# Side-chain preferences at a nanobody interface with a multi-ubiquitin domain-containing protein

The target was a multi-ubiquitin domain-containing protein from Actinomycetes, or possibly one domain of it: MPMADAAPKTVTITVDREPVSGVPRHTTPNEILRLAGISPASHYLVKITGRHQESFEGRGEEPITVHEHEKFVSLSTGPTPTS

The starting binder was a nanobody (VHH): EVQLVESGGGVVQPGGSLRLSCAASGFTFRYASMYWYRQAAGIERELIAYINGNGITNYVDSVKGRFTISRDNSENTMYLQMNSLRAEDTGLYYCAFPGIRIDDDGEYYKKYLHWGQGTLVTVSS

Structure prediction before any mutation:
């Protein structure tokens, strides 16, 4: 294989307004949380594009592709309806 | 921006049925957890049902067996089928989405539950 396969390309994104560098372009929401120092056991990731938002609740291990300067926010696992 | 618009409320007799709709935009609906709340006069809003992105539902005891929540991801719409309506079901019904608020300058706020305007259900005795 060419040399490029041995050095995966990384990007810098933001999580909760903080830059996170060295993020693999092919990753998971839970890995992004871990790189940002946030526990995936208590939080999930949300992607922000302008005023649009996409929740990764329950999808923390789903493979995603991330791009330079993408914006993310972490949310605590929210309330559920219980009696 | 997130927008939620409820519809389908009206006046019905006890024992009657109504189907409420919640049209959603501004977020990826397919994977979002969505909630139904209701508010009777003089009472705080109460959570009554939810549906998650996988279609799993939950209900408070007072509506179990009478109300059914569902979603149509192709139309970005959540529904609440209400059967065997009672006088105590009278109230303003809201759909809700737990997300973030993003203001005009790009600042965001966590700990936000987006609400629609509500749709009124009146069960007249």
């Amino acid at each position: 294989m060419p040399m490029a396969d041995a050095a995966p390309k990384t990007v810098t994104i933001t999580v909760d307004r903080e830059p996170v560098s060295g993020v693999p372009r092919h990753t998971t929401p839970n890995e992004i949380l871990r790189l940002a120092g946030i526990s995936p056991a208590s939080h999930y990731l949300v992607k922000i594009t302008g005023r649009h938002q996409e929740s990764f609740e329950g999808r923390g291990e789903e493979p995603i592709t991330v791009h330079e300067h993408e914006k993310f926010v972490s949310l605590s696992t929210g309330p559920t309806p219980t009696s | 921006e997130v927008q939620l618009v409820e519809s389908g409320g009206g006046v019905v007799q006890p024992g009657g049925s109504l189907r409420l709709s919640c049209a959603a935009s501004g977020f990826t609906f397919r994977y979002a957890s969505m909630y139904w709340y209701r508010q009777a006069a003089g009472i705080e809003r109460e959570l009554i049902a939810y549906i998650n992105g996988n279609g799993i539902t939950n209900y408070v005891d007072s509506v179990k067996g009478r109300f059914t929540i569902s979603r149509d991801n192709s139309e970005n719409t959540m529904y609440l089928q209400m059967n065997s309506l009672r006088a105590e079901d009278t109230g303003l019904y809201y759909c809700a989405f737990p997300g973030i608020r993003i203001d005009d300058d790009g600042e965001y706020y966590k700990k936000y539950l987006h609400w629609g305007q509500g749709t009124l259900v009146t069960v007249s005795s």

The site comprised target strands bearing Val46, Ile48, His52, Gln53, Val73 and Leu75, together with loops carrying charged residues and the Pro79 to Thr82 segment. The nanobody met it with its three binding loops (CDR1, CDR2 and CDR3) and some framework residues. Numbering is sequential along each chain shown and follows no antibody scheme.

Each variant was made from, and compared with, the best design up to that point, called the current lead. All structures were modelled, so every effect on binding is a prediction and not a measurement.

## CDR3 and CDR1 along the target strands

The first variant was Ser33Asn/Ile100Tyr. Ser33 in CDR1 had hydrogen-bonded to target Glu57, while Ile100 in CDR3 lay against target Ile48, Val73 and Leu75 and made a backbone hydrogen bond to target Gln53. The variant scored far below the starting design and had no reliable pose. Tyrosine may have been too bulky for this aliphatic patch, but neither swap was tested alone.

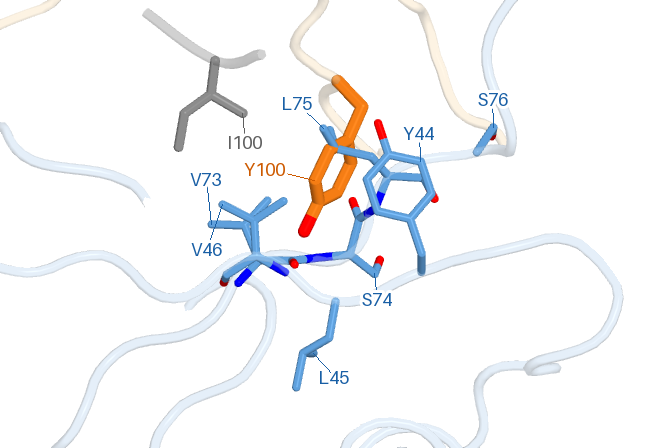
Ile100Tyr, laid onto the earlier design's pose, with the old side chain gray, the new one orange and target residues, including Val46, Val73 and Leu75, blue. In every panel, a dashed line is a polar contact in that particular model; only those that persist from model to model count as bonds in the text.

Gly26Arg/Ile102Ala altered a CDR1 glycine that grazed target Arg51, His52 and Gln53, and a CDR3 isoleucine that rested on target Ile48 and Arg51. Predicted affinity decreased, and the binder's placement became uncertain. Alanine would offer less hydrophobic surface, although the arginine could equally have been responsible.

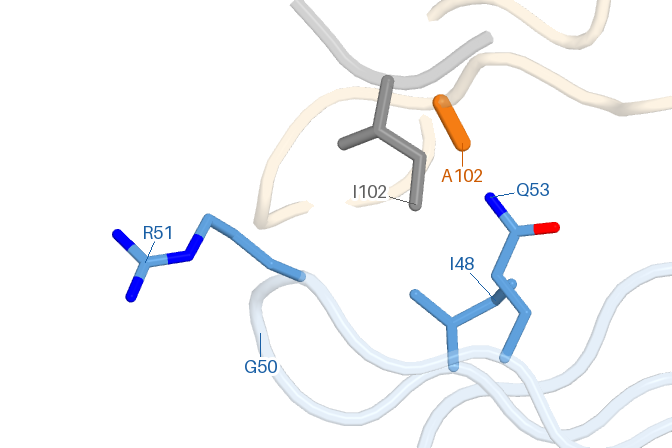
Ile102Ala beside target Ile48, Gly50, Arg51 and Gln53.

Phe97Ser removed a CDR3 ring that lay against target Gln53. The swap was predicted to impair binding. No dependable pose emerged, but a small polar residue probably could not replace the ring's packing, whether against the target or within the binder.

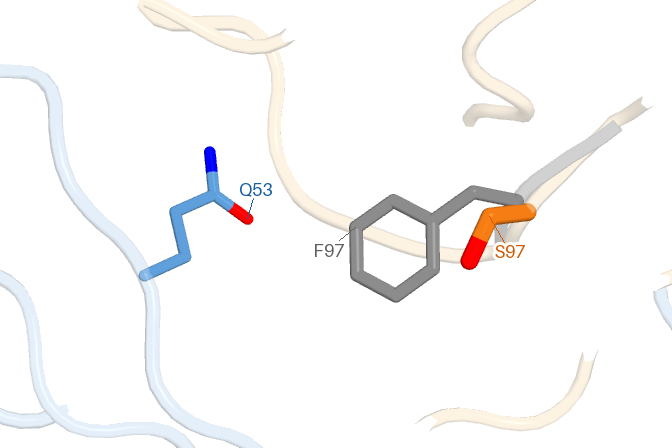
Phe97Ser beside target Gln53.

Ile102Leu moved the branch point of the side chain touching target Ile48 and Arg51. This variant scored above the starting design and became the current lead. Leucine kept both partners, while binder Tyr109 gained contact with target Val73 and binder Lys111 with target Leu75. Salt bridges from binder Asp104 to target Arg51 and from binder Glu107 to target Arg17 were lost, as was a backbone hydrogen bond from binder Tyr108 to the latter arginine. Leucine's shape may have let CDR3 trade exposed polar contacts for more useful hydrophobic ones.

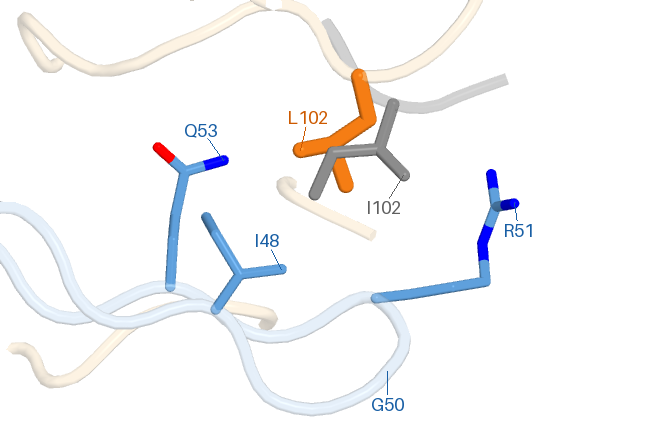
Ile102Leu with target Ile48, Gly50, Arg51 and Gln53.

Phe97Arg/Ile100Val replaced the phenylalanine, now only brushing target Gln53, and shortened the isoleucine on target Ile48, Val73 and Leu75. Predicted affinity was lower. Arg97 formed a salt bridge with target Glu57 and Val100 kept the isoleucine's contacts, but the pose shifted. Despite some gains elsewhere, binder Glu1 lost its salt bridge to target Arg51 and binder Thr28 its hydrogen bonds to target His52. These losses may have outweighed the new charge pair.

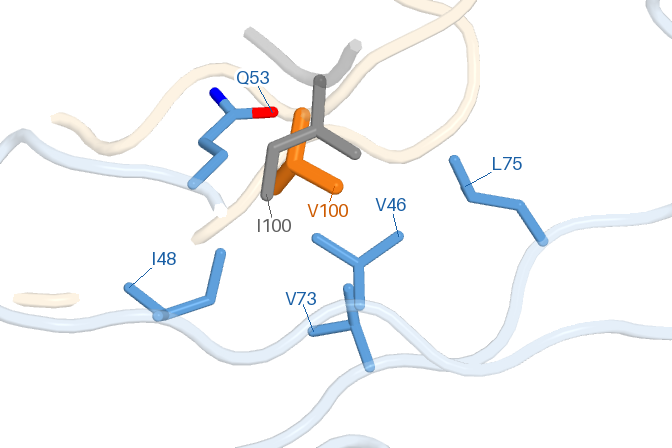
Ile100Val among target Val46, Ile48, Gln53, Val73 and Leu75.

Tyr31Glu/Ile100Ser changed a CDR1 tyrosine that leaned on target Arg59, along with the isoleucine on the aliphatic patch. The pair scored far below the current lead and could not be placed reliably. Serine would cover nonpolar surface poorly, though its effect could not be separated from the loss of the tyrosine ring.

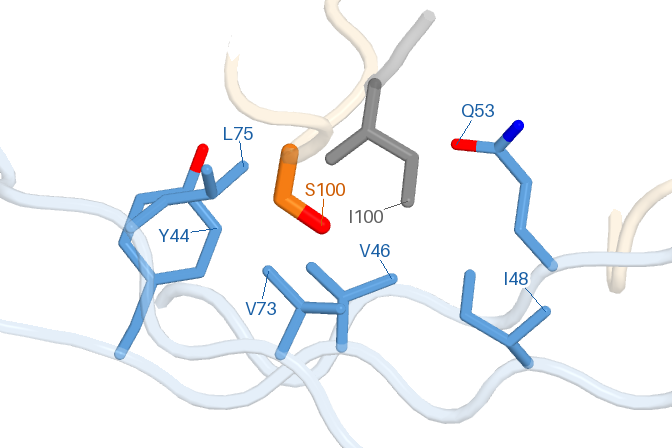
Ile100Ser, laid onto the earlier design's pose, near target Val46, Ile48, Val73 and Leu75.

Ile100Trp changed only the residue contacting target Ile48, Val73 and Leu75. Predicted affinity decreased, and no clear pose was found. The patch probably suited a medium-sized aliphatic group better than a broad indole. That reading also fitted the tyrosine, valine and serine variants, although each carried a second swap.

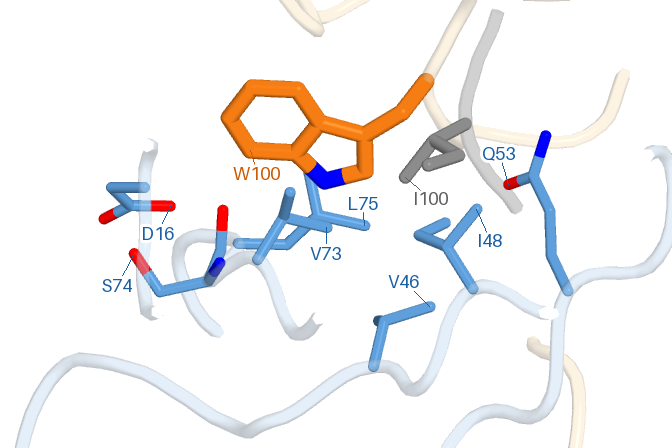
Ile100Trp among target residues including Asp16, Ile48, Val73 and Leu75.

Arg101Glu reversed the charge of a CDR3 residue with no persistent target contact. It was predicted to impair binding and left the pose unresolved. Direct contacts did not explain this, though the arginine may have helped to shape the loop.

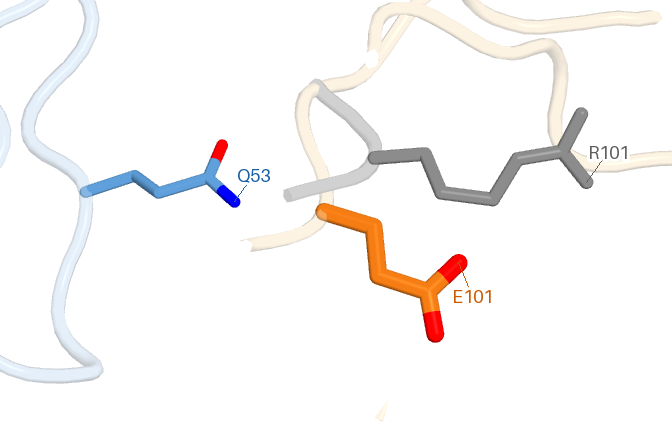
Arg101Glu near target Gln53.

## CDR1 at target His52 and Gln53, and the flank of CDR3

Phe27Ala cut away a CDR1 ring that rested against target Gln53. Predicted affinity was far lower, with no well-defined complex. An aromatic residue here often supports the fold of CDR1, so the cost may have extended beyond the contact itself.

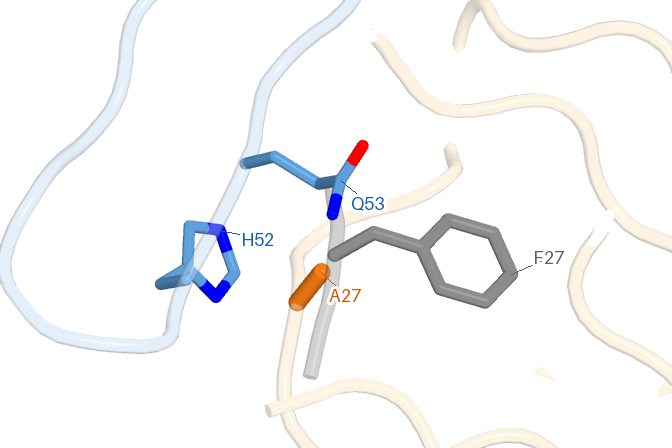
Phe27Ala, laid onto the earlier design's pose, beside target His52 and Gln53.

Thr28Asp replaced a residue that hydrogen-bonded to target His52 through both backbone and side chain, paired its backbone with that of target Gln53, and touched target Glu54. The variant scored far below the current lead, and its pose was uncertain. Aspartate lacks threonine's hydroxyl and methyl groups, and its charge may have been repelled by target Glu54.

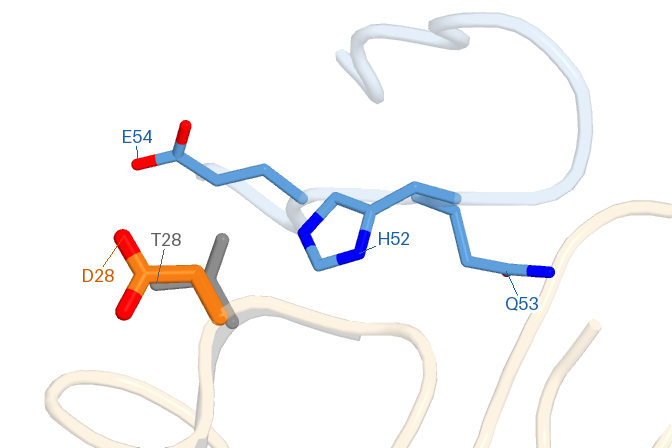
Thr28Asp, laid onto the earlier design's pose, with target His52, Gln53 and Glu54.

Gly26Arg was next made alone, at a glycine that in the current lead shared a main-chain hydrogen bond with target Gln53. Predicted affinity decreased, and the binder again lacked a reliable placement. Glycine may have allowed a backbone geometry or close approach that arginine could not. The earlier Gly26Arg/Ile102Ala result therefore could not be assigned to the alanine.

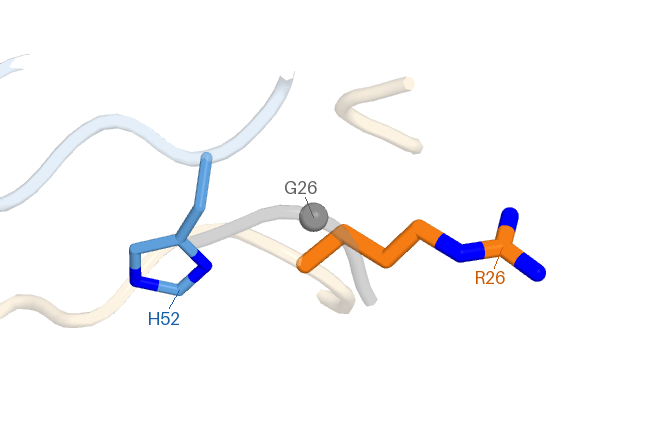
Gly26Arg beside target His52.

Lys110Leu altered a CDR3 lysine that had contacted target Asp16, Val73, Ser74 and Leu75 in the starting design but had no stable partner in the current lead. It scored below that lead. Leucine found no partner either, and the pose moved. Binder Ile100 gained contact with target Val46, among other additions, but binder Glu1 and Thr28 lost bonds to target Arg51 and His52, respectively. The same losses had accompanied Phe97Arg/Ile100Val, suggesting that this edge of the site mattered.

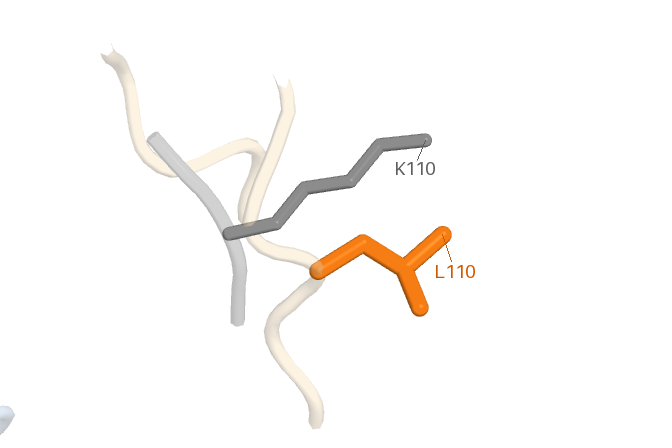
Lys110Leu, with no target residue close enough to be drawn.

Phe27Thr put a small, branched residue in place of the ring against target Gln53. It was predicted to impair binding severely, and no trustworthy pose resulted. Together with the alanine variant, this suggested that binder position 27 needed bulk, perhaps specifically an aromatic ring.

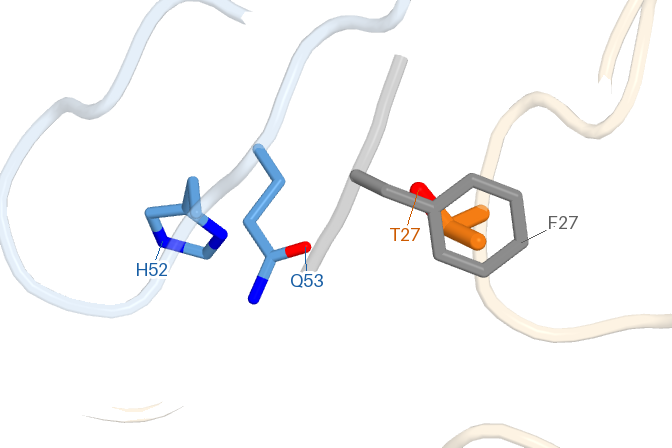
Phe27Thr beside target His52 and Gln53.

## CDR2 and the later part of CDR3

Asn58Asp introduced a negative charge at a CDR2 position with no lasting target contact. Predicted affinity increased, and the swap was carried forward. Aspartate made no consistent contact in this variant either, so the contacts left the gain unexplained.

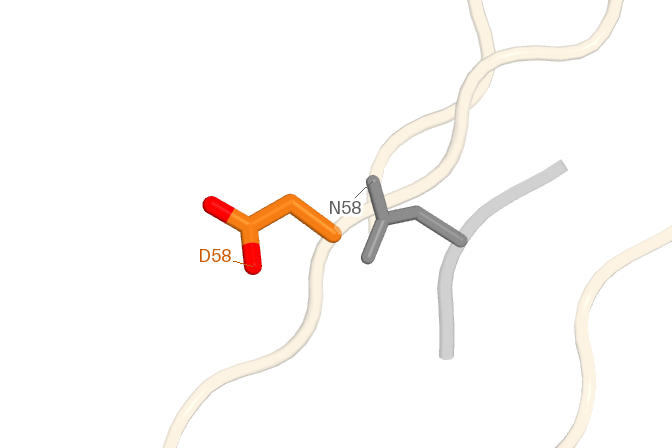
Asn58Asp, with no target residue near enough to be shown.

Tyr108Pro exchanged a CDR3 tyrosine that by then only skimmed target Arg17. The variant scored above the current lead and replaced it. Pro108 made a backbone hydrogen bond to target Arg17 and settled against target Val73. Binder Glu107 gained a salt bridge with target Lys71, while binder Tyr109 lost contact with target Arg17. Proline restricts backbone rotation and may have held the loop in a shape suited to this surface.

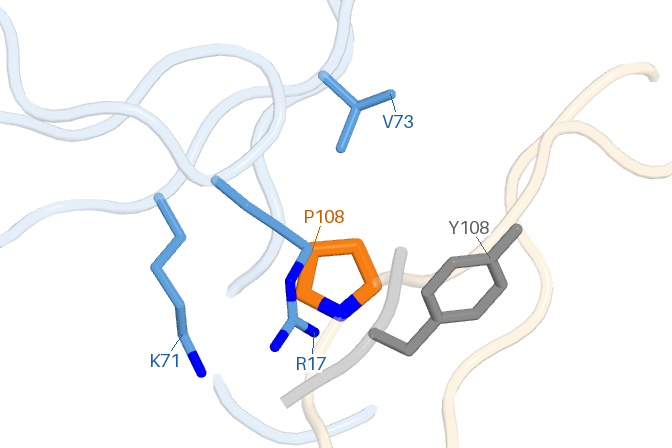
Tyr108Pro, with the old binder laid onto the new pose, near target Arg17, Lys71 and Val73.

His114Asn changed a residue near the end of CDR3 that lightly touched target Gln53. Predicted affinity decreased sharply. Asparagine held no contact with the target, and binder Asp103 lost its backbone hydrogen bond to target Arg51. These changes seemed small for so large an effect, and the histidine may also have braced the loop.

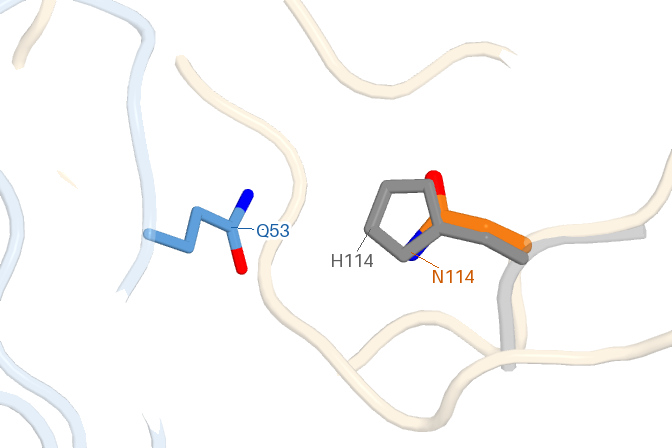
His114Asn beside target Gln53.

Leu113Arg placed a charge where leucine had made marginal contact with target Thr80 and Pro81. It scored far below the current lead. Arginine did not engage the target, and the binder shifted, bringing its Tyr31 against target His52, Gln53 and Glu54. Binder Glu1 and Gly26 lost their main-chain bonds to target Arg51 and Gln53, respectively, and binder Val2 left target Gln53. The leucine's nonpolar bulk had probably helped to set the binder's orientation.

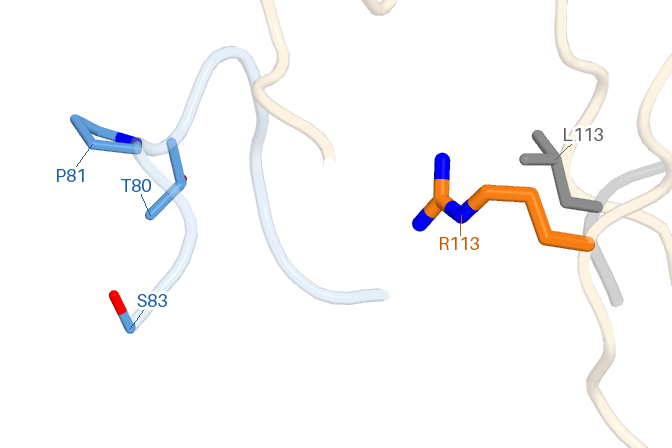
Leu113Arg near target Thr80, Pro81 and Ser83.

Asp104Asn/Tyr112Asn neutralized an aspartate that grazed target Arg51 and removed a ring lying on target Ser83. Predicted affinity was higher, and both swaps were kept. Asn104 still only grazed target Arg51, and Asn112 had no regular partner. Elsewhere, binder Leu102 gained a backbone hydrogen bond to target Arg51, binder Pro108 packed against target Arg17, and binder Ile100 exchanged packing on target Ile48 for Gln53. The benefit plausibly came from a resettling of CDR3, but neither swap could be credited alone.

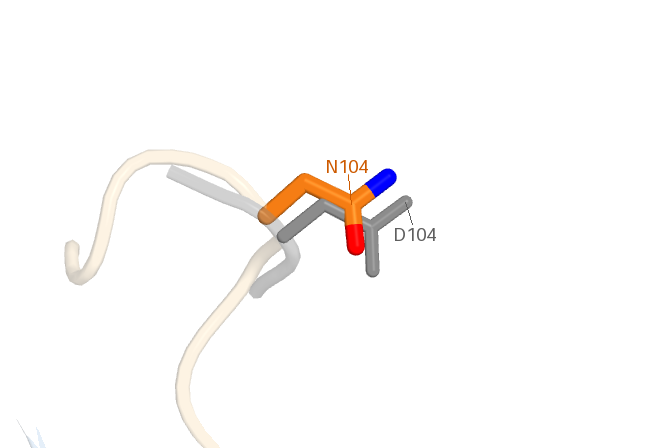
Asp104Asn, with no target residue close enough to appear.

## The interface as a whole

The best design overall carried Asn58Asp/Ile102Leu/Asp104Asn/Tyr108Pro/Tyr112Asn: EVQLVESGGGVVQPGGSLRLSCAASGFTFRYASMYWYRQAAGIERELIAYINGNGITDYVDSVKGRFTISRDNSENTMYLQMNSLRAEDTGLYYCAFPGIRLDNDGEPYKKNLHWGQGTLVTVSS

It scored far above the starting design, and its interface was predicted with confidence. In this model, binder Asp58 lay against target Pro81 and Thr82 and hydrogen-bonded to the threonine, contacts not seen when that swap was introduced.

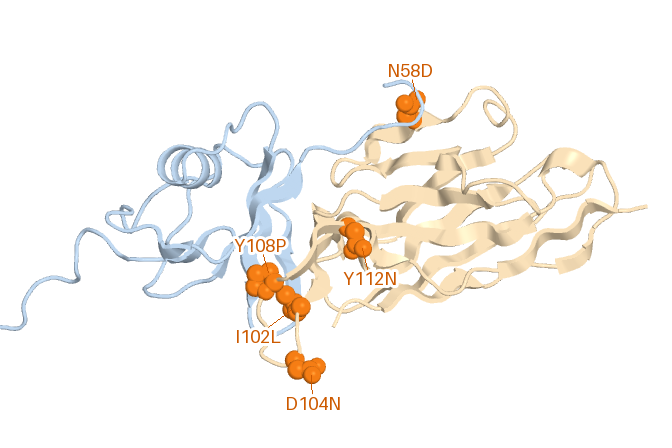
The whole final complex, with the target pale blue, the binder pale orange and the side chains that differ from the start as orange spheres.

The predictions favored a binder that covered the target's aliphatic patch (Val46, Ile48, Val73 and Leu75) with medium-sized nonpolar side chains: isoleucine at 100, leucine at 102 and proline at 108. Charge pairs bordered this patch, joining binder Lys111 to target Asp16 and binder Glu107 to target Lys71. Along target Arg51 to Glu54, the favored arrangement combined main-chain hydrogen bonds from binder Glu1, Gly26 and Thr28 with a ring at 27 and threonine's hydroxyl at 28. Around target Pro81, binder Leu47, Tyr50 and Val60 supplied packing, and aspartate was preferred to asparagine at binder position 58.

The predictions disfavored small residues at binder position 27, aspartate at 28, arginine at 26, serine at 97 and a bulky aromatic at 100. They also favored keeping binder Arg101, Lys110, Leu113 and His114 over the replacements tried, even though these residues made little or no direct contact. New contacts elsewhere did not compensate in any variant whose pose shifted and lost bonds to target Arg51, His52 or Gln53.